# An antibody Fv at the surface of a Streptomyces GIY-YIG protein

The target is a GIY-YIG nuclease family protein from Streptomyces, possibly a single domain of it. Its site comprises two helical stretches and adjoining loops, with a mixture of nonpolar and charged side chains. All structures and outcomes below are computed predictions, plausible but unverified by experiment.

Target sequence: MTAPVWSGVVTMTPDRYAALAHLARPWLEEFRCCPLGIDEDSGREERAVYIVVNADGMACYAGRTRPTRLPRRGAAVSRLRQHTASARSKYEEWARCWVLPLQPDTPDEFVDWLERTIQARLGLPRQNRRWRRS

Starting Fv: VH: EVQLVQSGAEVKKPGASVKVSCKASGYSSKFHYYHWVRQAPGQGLEWIGGIFRFGGRTFYRRKFQGRVTMTADTSTSTVYMELSSLRSEDTAVYYCAREEYLPATLRIYWGQGTLVTVSS VL: DVQVTQSPSSLSASVGDRVTITCRSSQSIQSRGLVHVFSWYLHKPGKAPQLLIYEVSNRASGVPDRFSGSGSGTDFTLTISSLQPEDFATYYCQQSEENLSTFGQGTKVEIK

The predicted pose of the binder on its target:
């Protein structure tokens, strides 16, 4: 079996990241120029939307964080480590993430809107509609 | 589609204030950014400031700091710009514009413009 | 505040000519918190401005393919590959930085 589970149609580039970061104003905490490795500890954000890329640099997943009680690293990487610990295909195929750090007081409905808008922009599928129906 | 309708032309004396309204009609999302832009006679476009409708956060060009106030009334889908301590050089057509990101594109909706004349 | 310098301020051209308009930002956007995007607008007297290009190189809906945008860093260009009679207008670039925005001074494109 050679076909990847986590493929995408859109390559993440610095320009594409900048355009997505523009969507996050006025709640964007800071502009980050570079994607993070899944094991990287350099972030300090409490809230984020993040975009996962595979080894080819294709956007394959976008998600959001929840506040964590005692983060030792940024919320995005903390969330991604949970993802890769719980699924073999994510561990094998998720290479880096682009992080949109958000101010801690960002309204939940804005985070939801941002996540969905980014997913639509990147052509990412909405596979588990049952969990999003409520 | 979205239409922006601005309040009518105003004639003011120096030192007065003006409040221009911009009402949106049609389908609308919650999360969009309004800009206020003016064009004085014989001049180019000049950005004044903006307001993010949800939450009411405002951002002003330093030149207008202390003289401009932007507000939003979400219940009426209307944004306002008030400019105080008017001078003759504030004579211009004032535009509101709404920046709206869609999944595949960006749309900018413009109001029709409001002429504000400041004369002594 | 970022300053955006647009050149030329005016130009004369014939139908069919290739036209290039340039904008230059006074500051690079490598600082913390800056979000750097560029747009191009067309403006005719008595009408509202019309968006042509957003996010440096994306054509807005309904904009003909003779219009293209490019650039990076501090230098950005709008190109009209073959000027048409309806393209005689004033063109503005716009840079968005964080939550602020700045227009260039404008370029008036005139016939002949």
């Amino acid at each position: 079996m050679t076909a990847p589970v986590w493929s995408g149609v859109v390559t993440m580039t610095p320009d594409r990241y900048a355009a997505l970061a523009h969507l996050a104003r006025p709640w964007l905490e800071e502009f980050r120029c570079c994607p993070l490795g899944i094991d990287e500890d350099s972030g300090r954000e409490e809230r984020a939307v993040y975009i996962v890329v595979n080894a080819d640099g294709m956007a394959c997943y976008a998600g959001r964080t929840r506040p964590t009680r005692l983060p030792r690293r940024g919320a995005a990487v903390s969330r991604l480590r949970q993802h890769t610990a719980s699924a073999r295909s994510k561990y094998e195929e998720w290479a880096r993430c682009w992080v949109l750090p958000l101010q801690p007081d960002t309204p939940d409905e804005f985070v939801d809107w941002l996540e969905r808008t980014i997913q639509a922009r990147l052509g990412l599928p909405r596979q588990n509609r049952r969990w999003r129906r409520s | 589609e979205v239409q922006l309708v601005q309040s009518g032309a105003e004639v003011k004396k120096p030192g007065a204030s003006v409040k221009v309204s911009c009402k949106a009609s049609g389908y609308s999302s919650k999360f969009h950014y309004y800009h206020w832009v003016r064009q004085a006679p014989g001049q180019g476009l000049e950005w004044i400031g903006g307001i993010f409708r949800f939450g009411g956060r405002t951002f002003y060009r330093r030149k207008f700091q202390g003289r401009v106030t932007m507000t939003a009334d979400t219940s009426t889908s209307t944004v306002y710009m008030e400019l105080s301590s008017l001078r003759s050089e504030d004579t211009a057509v004032y535009y509101c514009a709404r920046e709206e990101y869609l999944p595949a594109t960006l749309r900018i909706y413009w109001g029709q413009g409001t002429l504000v004349t400041v004369s002594s | 505040d970022v300053q955006v310098t647009q050149s030329p301020s005016s130009l004369s051209a014939s139908v069919g000519d290739r036209v290039t308009i340039t904008c230059r930002s006074s500051q690079s956007i490598q600082s913390r918190g800056l979000v750097h995007v560029f747009s191009w607008y067309l403006h005719k007297p008595g009408k509202a401005p019309q968006l042509l290009i957003y996010e440096v190189s994306n054509r807005a809906s309904g904009v003909p393919d003779r219009f293209s945008g490019s650039g990076s860093g501090t230098d950005f260009t709008l190109t009209i590959s073959s000027l048409q009679p309806e393209d005689f207008a004033t063109y503005y670039c716009q840079q968005s930085e964080e939550n602020l925005s700045t227009f260039g001074q404008g370029t008036k494109v005139e016939i002949k």

Numbering is sequential along each chain, and binder residues are labelled HC (heavy chain) or LC (light chain). Each variant is made from, and compared with, the best design so far, termed the parent.

## HC CDR1 and the target's aromatic patch

Bearing HC p.Phe31Val, the binder is predicted to bind less strongly. In the parent, HC Phe31 lies against Glu109, Phe110 and Trp113 on a target helix, whereas the variant has no reliable placement. Valine may be too small to cover this patch.

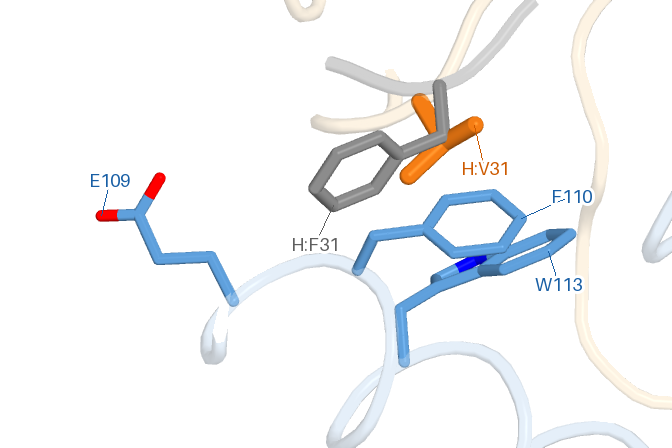
HC p.Phe31Val is shown with the old side chain gray, the new one orange, and target Glu109, Phe110 and Trp113 blue. Here and below, any dashes link polar atoms that lie close in one sampled model; the discussion ignores those that don't recur across predictions.

If HC p.Phe31Asn and HC p.Tyr101Glu are introduced, the target is expected to find the binder a looser partner. HC Tyr101 originally hydrogen-bonds to target His22 and rests against His22, Leu23 and Arg121. The new contacts are uncertain, but replacing both rings with smaller polar groups plausibly sacrifices nonpolar packing.

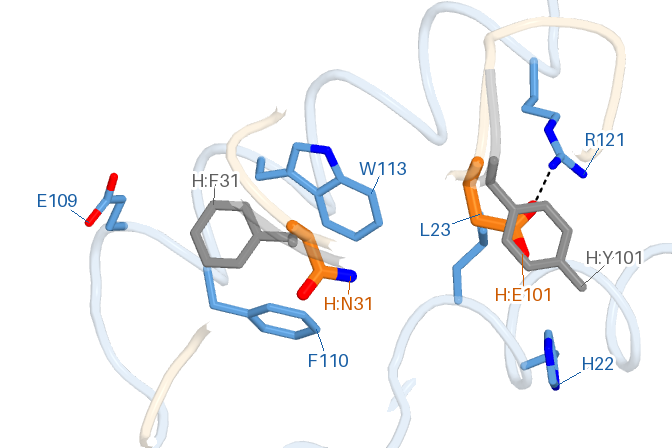
HC p.Phe31Asn and HC p.Tyr101Glu appear with target His22, Leu23, Glu109, Phe110, Trp113 and Arg121.

If HC p.Phe31Tyr and LC p.Glu55Asp are made, predicted binding is worse. The parent's LC Glu55 touches target Ala19 and forms a salt bridge with Arg121; the variant cannot be placed dependably. The shorter aspartate may struggle to reach that arginine, or the added hydroxyl may suit the aromatic patch poorly.

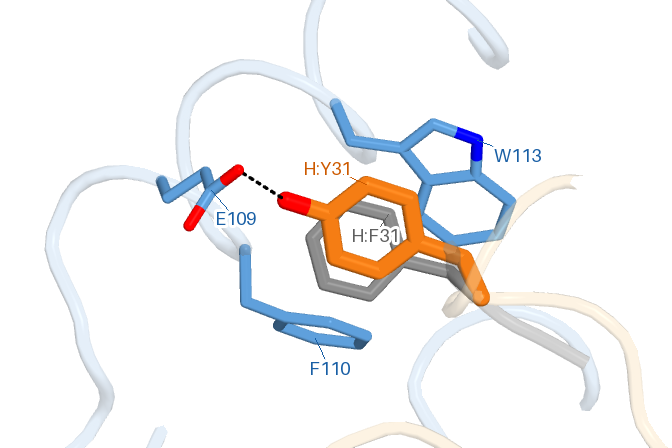
HC p.Phe31Tyr is shown beside target Glu109, Phe110 and Trp113.

Versus the parent, the variant with HC p.Phe31Tyr and LC p.Gly33Ala is predicted to be the weaker binder. LC Gly33 only grazes target Phe31 beforehand, and the new arrangement is unresolved. Suspicion falls on the recurring tyrosine, although it is never tested alone. The starting design remains the parent.

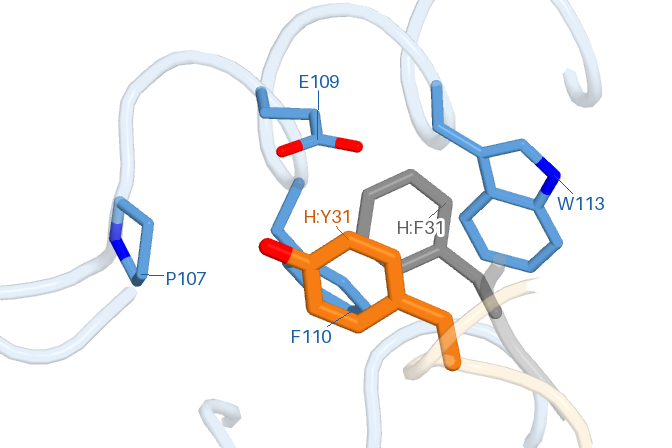
HC p.Phe31Tyr appears with target Pro107, Glu109, Phe110 and Trp113.

## The target's Arg25–Trp27 loop and the LC rim

Bearing HC p.Arg57Lys and HC p.Pro103Asp, the binder is predicted to bind more strongly. HC Arg57 contacts target Pro26 and Trp27 and hydrogen-bonds to the Pro26 backbone; lysine retains only the Pro26 packing. HC Pro103 skims target Ala120 and Arg121, while aspartate has no lasting contact. HC Ala104 now meets target Arg121, and HC Tyr101 loses its hydrogen bond and packing with target His22. Removing proline may let HC CDR3 resettle, but the contacts do not clearly explain the gain. Both changes are carried forward.

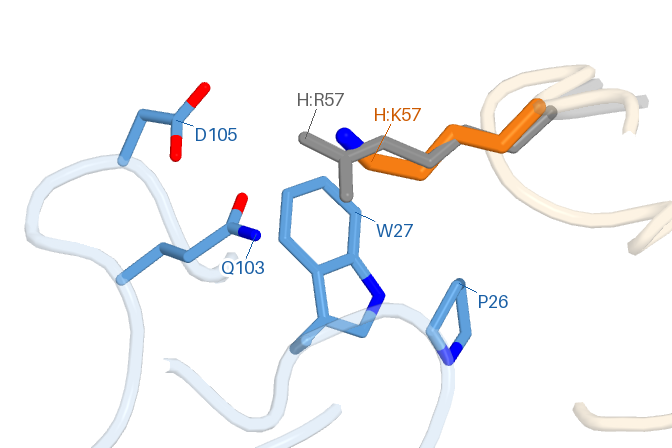
HC p.Arg57Lys is shown with target Pro26, Trp27, Gln103 and Asp105.

If HC p.Glu99Tyr and LC p.Ile29Trp are built in, the Fv is expected to become a looser partner. HC Glu99 forms a salt bridge with target Arg25, whereas LC Ile29 has no persistent target contact. No trustworthy complex emerges for the variant. Losing the charge pair is a likely cause, though tryptophan could also distort LC CDR1.

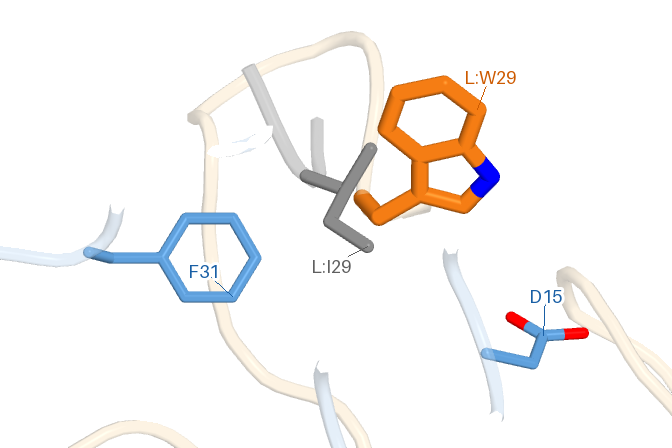
LC p.Ile29Trp appears with target Asp15 and Phe31.

If LC p.Ser31Tyr and LC p.Leu34Phe are made, the binder is predicted to bind about equally well. LC position 31 engages the target neither before nor after. At LC position 34, phenylalanine turns a glancing contact with target Phe31 into fuller packing, without evident benefit. The parent is retained.

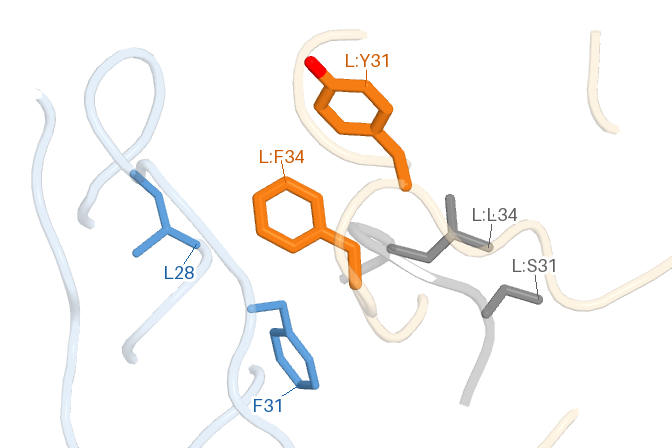
LC p.Leu34Phe and LC p.Ser31Tyr are shown with target Leu28 and Phe31.

Versus the parent, the LC p.Leu34Ile variant is modelled as a roughly equal binder. The faint contact with target Phe31 disappears, suggesting that it contributes little. The change is not kept.

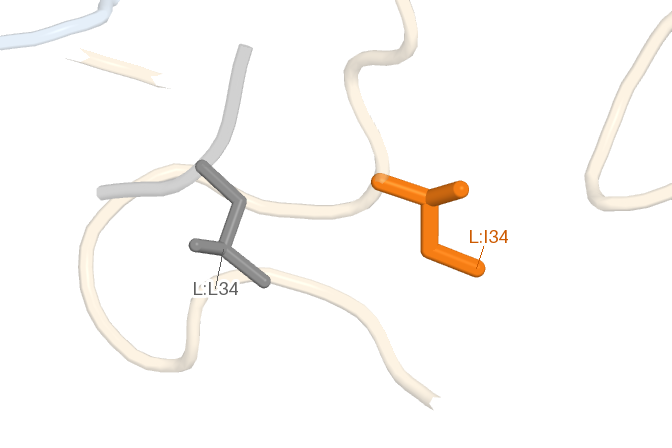
LC p.Leu34Ile is shown with the old binder laid onto the new pose and no target residue near enough to draw.

Bearing HC p.Lys57Trp and HC p.Tyr101Phe, the binder is predicted to bind far less strongly. In the parent, HC Lys57 rests on target Pro26 and HC Tyr101 on target Leu23; the variant's contacts cannot be assigned. A rigid indole may not fit where flexible lysine does, but its effect is inseparable from that of the lost hydroxyl.

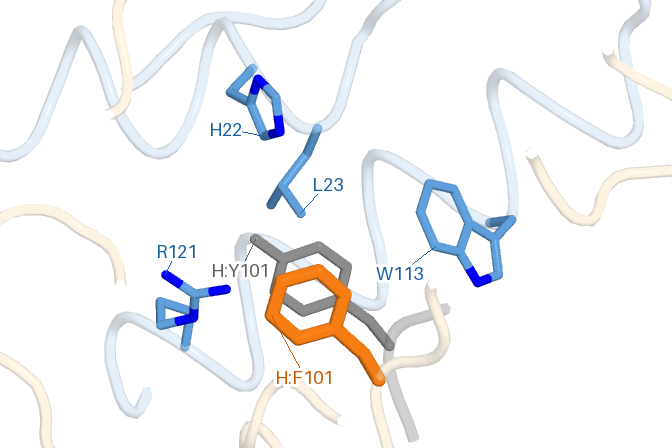
HC p.Tyr101Phe, with the variant laid onto the parent's pose, appears beside target His22, Leu23, Trp113 and Arg121.

## The HC surface over target Pro26 and Phe110

If HC p.Tyr33Trp is engineered into the binder, the target is expected to find it a far tighter partner. Tyrosine lies against target Arg25, and tryptophan keeps that contact while extending to Pro26. HC Tyr101 also regains contact with target Arg121. The broader indole probably covers the arginine and neighbouring proline ring more completely. This single change defines the new parent.

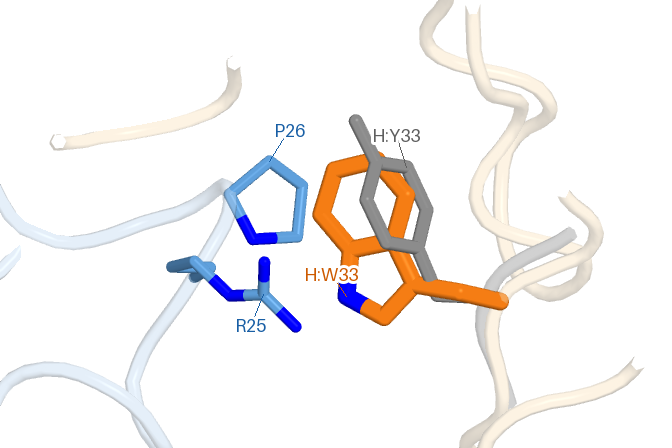
HC p.Tyr33Trp is shown with target Arg25 and Pro26.

If HC p.Phe31Ile and HC p.Phe54Leu are made, predicted binding is better. HC Ile31 preserves the contacts with target Glu109, Phe110 and Trp113. HC Phe54 meets only target Pro107 in this parent, whereas leucine also reaches Glu109 and Phe110, and HC Phe52 gains target Trp27. The salt bridge from HC Lys30 to target Glu109 is lost, as is the packing of HC Tyr101 on target Arg121 and LC Glu55 on target Ala19. Sizeable aliphatic groups may together fit this helix more closely than flat rings. Both changes enter the parent, with neither individually credited.

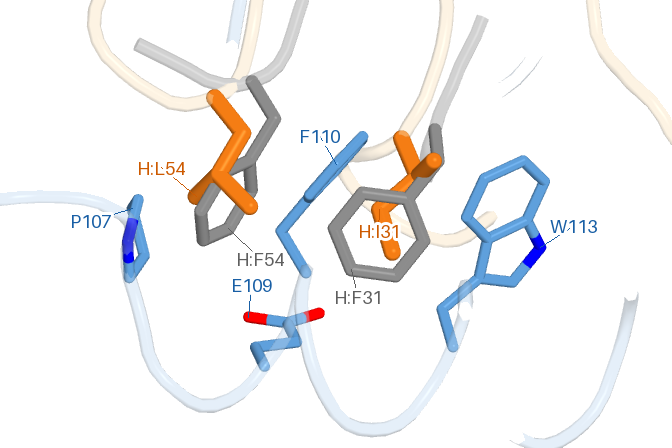
HC p.Phe31Ile and HC p.Phe54Leu appear with target Pro107, Glu109, Phe110 and Trp113.

## LC CDR1 and the HC loops

Versus the parent, the variant with HC p.Tyr101Gly and LC p.Gly33Gln is predicted to be the weaker binder. Glycine gives up the tyrosine's packing on target Leu23 and merely brushes Trp113, while LC Gln33 strengthens a marginal contact with target Phe31. The missing ring, or a more flexible HC CDR3, may outweigh that addition.

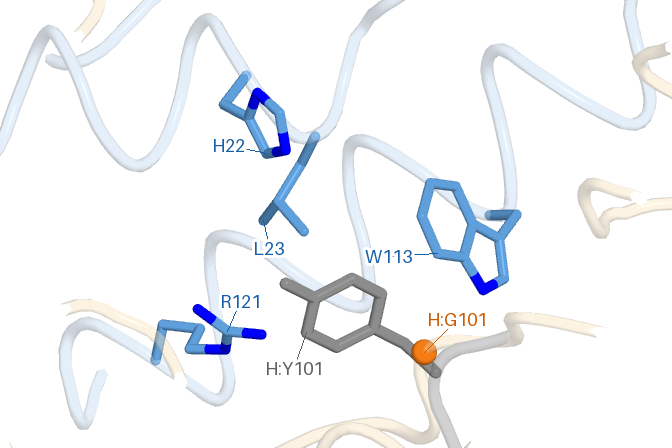
HC p.Tyr101Gly is shown with target His22, Leu23, Trp113 and Arg121.

Bearing HC p.Leu102Thr and LC p.Gln30Tyr, the binder has essentially unchanged predicted affinity. Neither original residue holds a stable target contact in this parent, nor does the threonine. LC Tyr30 newly packs against target Pro14 and Asp15 and hydrogen-bonds to Asp15, perhaps only replacing interactions with water. Neither change is kept.

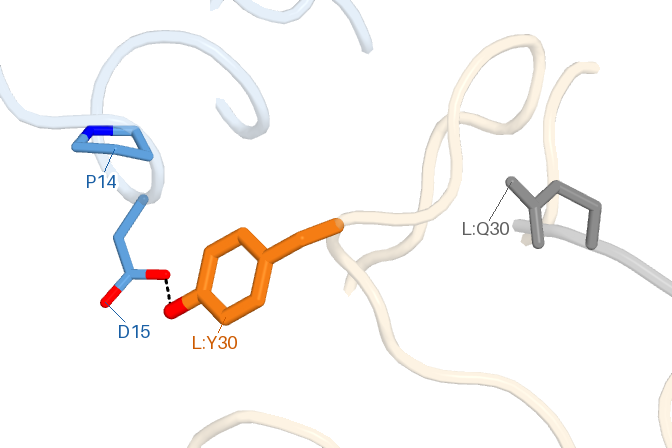
LC p.Gln30Tyr appears with target Pro14 and Asp15, the old binder laid onto the new pose.

If HC p.Lys57Asp and LC p.Val35Ile are introduced, the Fv is expected to be a far looser partner. HC Lys57 here packs against target Pro26 and Trp27 and hydrogen-bonds to Gln103; aspartate scarcely reaches Pro26. LC Ile35 keeps target His22 and Phe31, exchanging Ala18 for Ala21 and Leu28. HC Ile31 and HC Leu54 lose target Glu109, which pairs again with HC Lys30. The short, acidic aspartate seems the likelier cause.

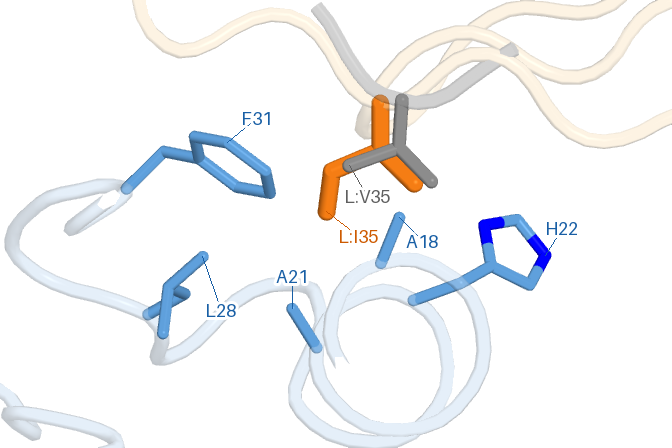
LC p.Val35Ile is shown with target Ala18, Ala21, His22, Leu28 and Phe31.

If LC p.Val37Ile is made, the binder is predicted to bind about as well as before. Either side chain rests on target His22, and the extra carbon finds no new partner. Valine stays.

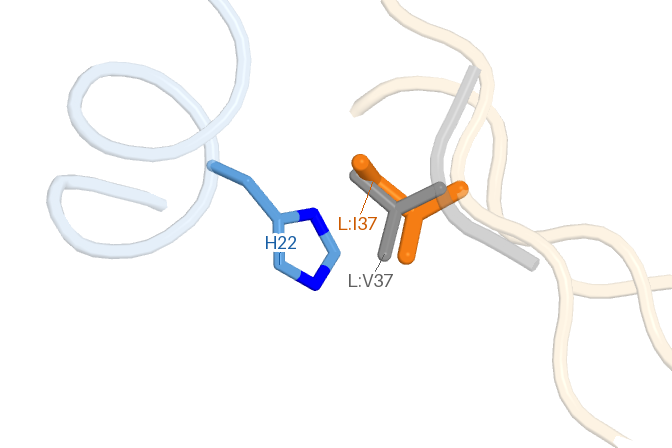
LC p.Val37Ile appears beside target His22.

Versus the parent, the variant with LC p.Gln30Tyr and LC p.Val35Ile is modelled as a comparable binder. LC Tyr30, like the glutamine it replaces, makes no lasting contact here, and LC Ile35 retains target His22 and Phe31 but loses Ala18. This apparent tolerance of isoleucine further implicates HC Asp57 in the earlier large loss. The parent stands.

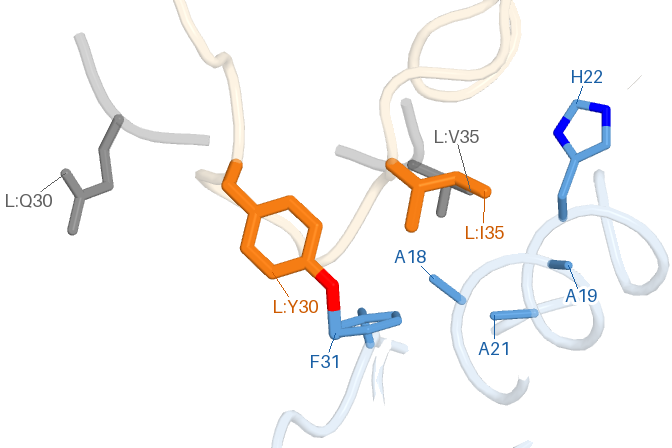
LC p.Val35Ile and LC p.Gln30Tyr are shown with target Ala18, Ala19, Ala21, His22 and Phe31.

## The whole interface

The best design carries HC p.Phe31Ile, p.Tyr33Trp, p.Phe54Leu, p.Arg57Lys and p.Pro103Asp, with the LC unchanged. Its interface is modelled with confidence, and its predicted binding is far better than that of the starting Fv.

Final Fv: VH: EVQLVQSGAEVKKPGASVKVSCKASGYSSKIHWYHWVRQAPGQGLEWIGGIFRLGGKTFYRRKFQGRVTMTADTSTSTVYMELSSLRSEDTAVYYCAREEYLDATLRIYWGQGTLVTVSS VL: DVQVTQSPSSLSASVGDRVTITCRSSQSIQSRGLVHVFSWYLHKPGKAPQLLIYEVSNRASGVPDRFSGSGSGTDFTLTISSLQPEDFATYYCQQSEENLSTFGQGTKVEIK

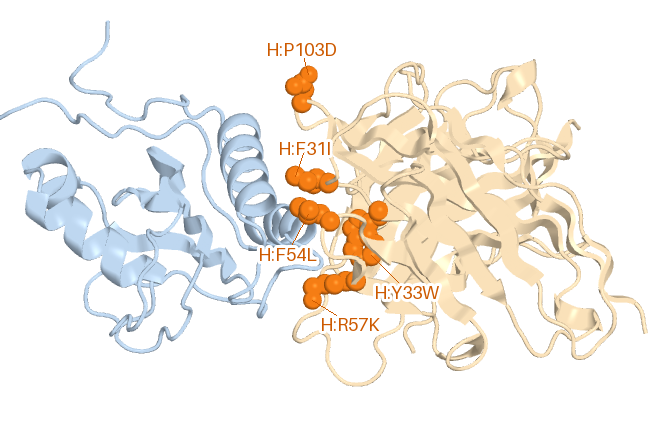
The final complex shows the target in pale blue, the binder in pale orange, and side chains differing from the start as orange spheres.

The predictions favor close HC coverage of the target's Arg25–Trp27 loop and the patch around Phe110. Tryptophan at HC position 33 has the clearest individual support. HC Ile31 and HC Leu54 are favored as a nonpolar pair, alongside aromatic HC Phe52 and a long, flexible lysine at HC position 57. The models also support keeping HC Tyr101 against target Leu23, and acidic HC Glu99 and LC Glu55 opposite target Arg25 and Arg121, respectively. Valines at LC positions 35 and 37 suffice beside target His22, and added LC CDR1 contacts bring no evident gain.

The predictions disfavor valine at HC position 31. On the less direct evidence of paired changes, they also disfavor asparagine or tyrosine there, aspartate or tryptophan at HC position 57, and replacement of HC Glu99, HC Tyr101 or LC Glu55.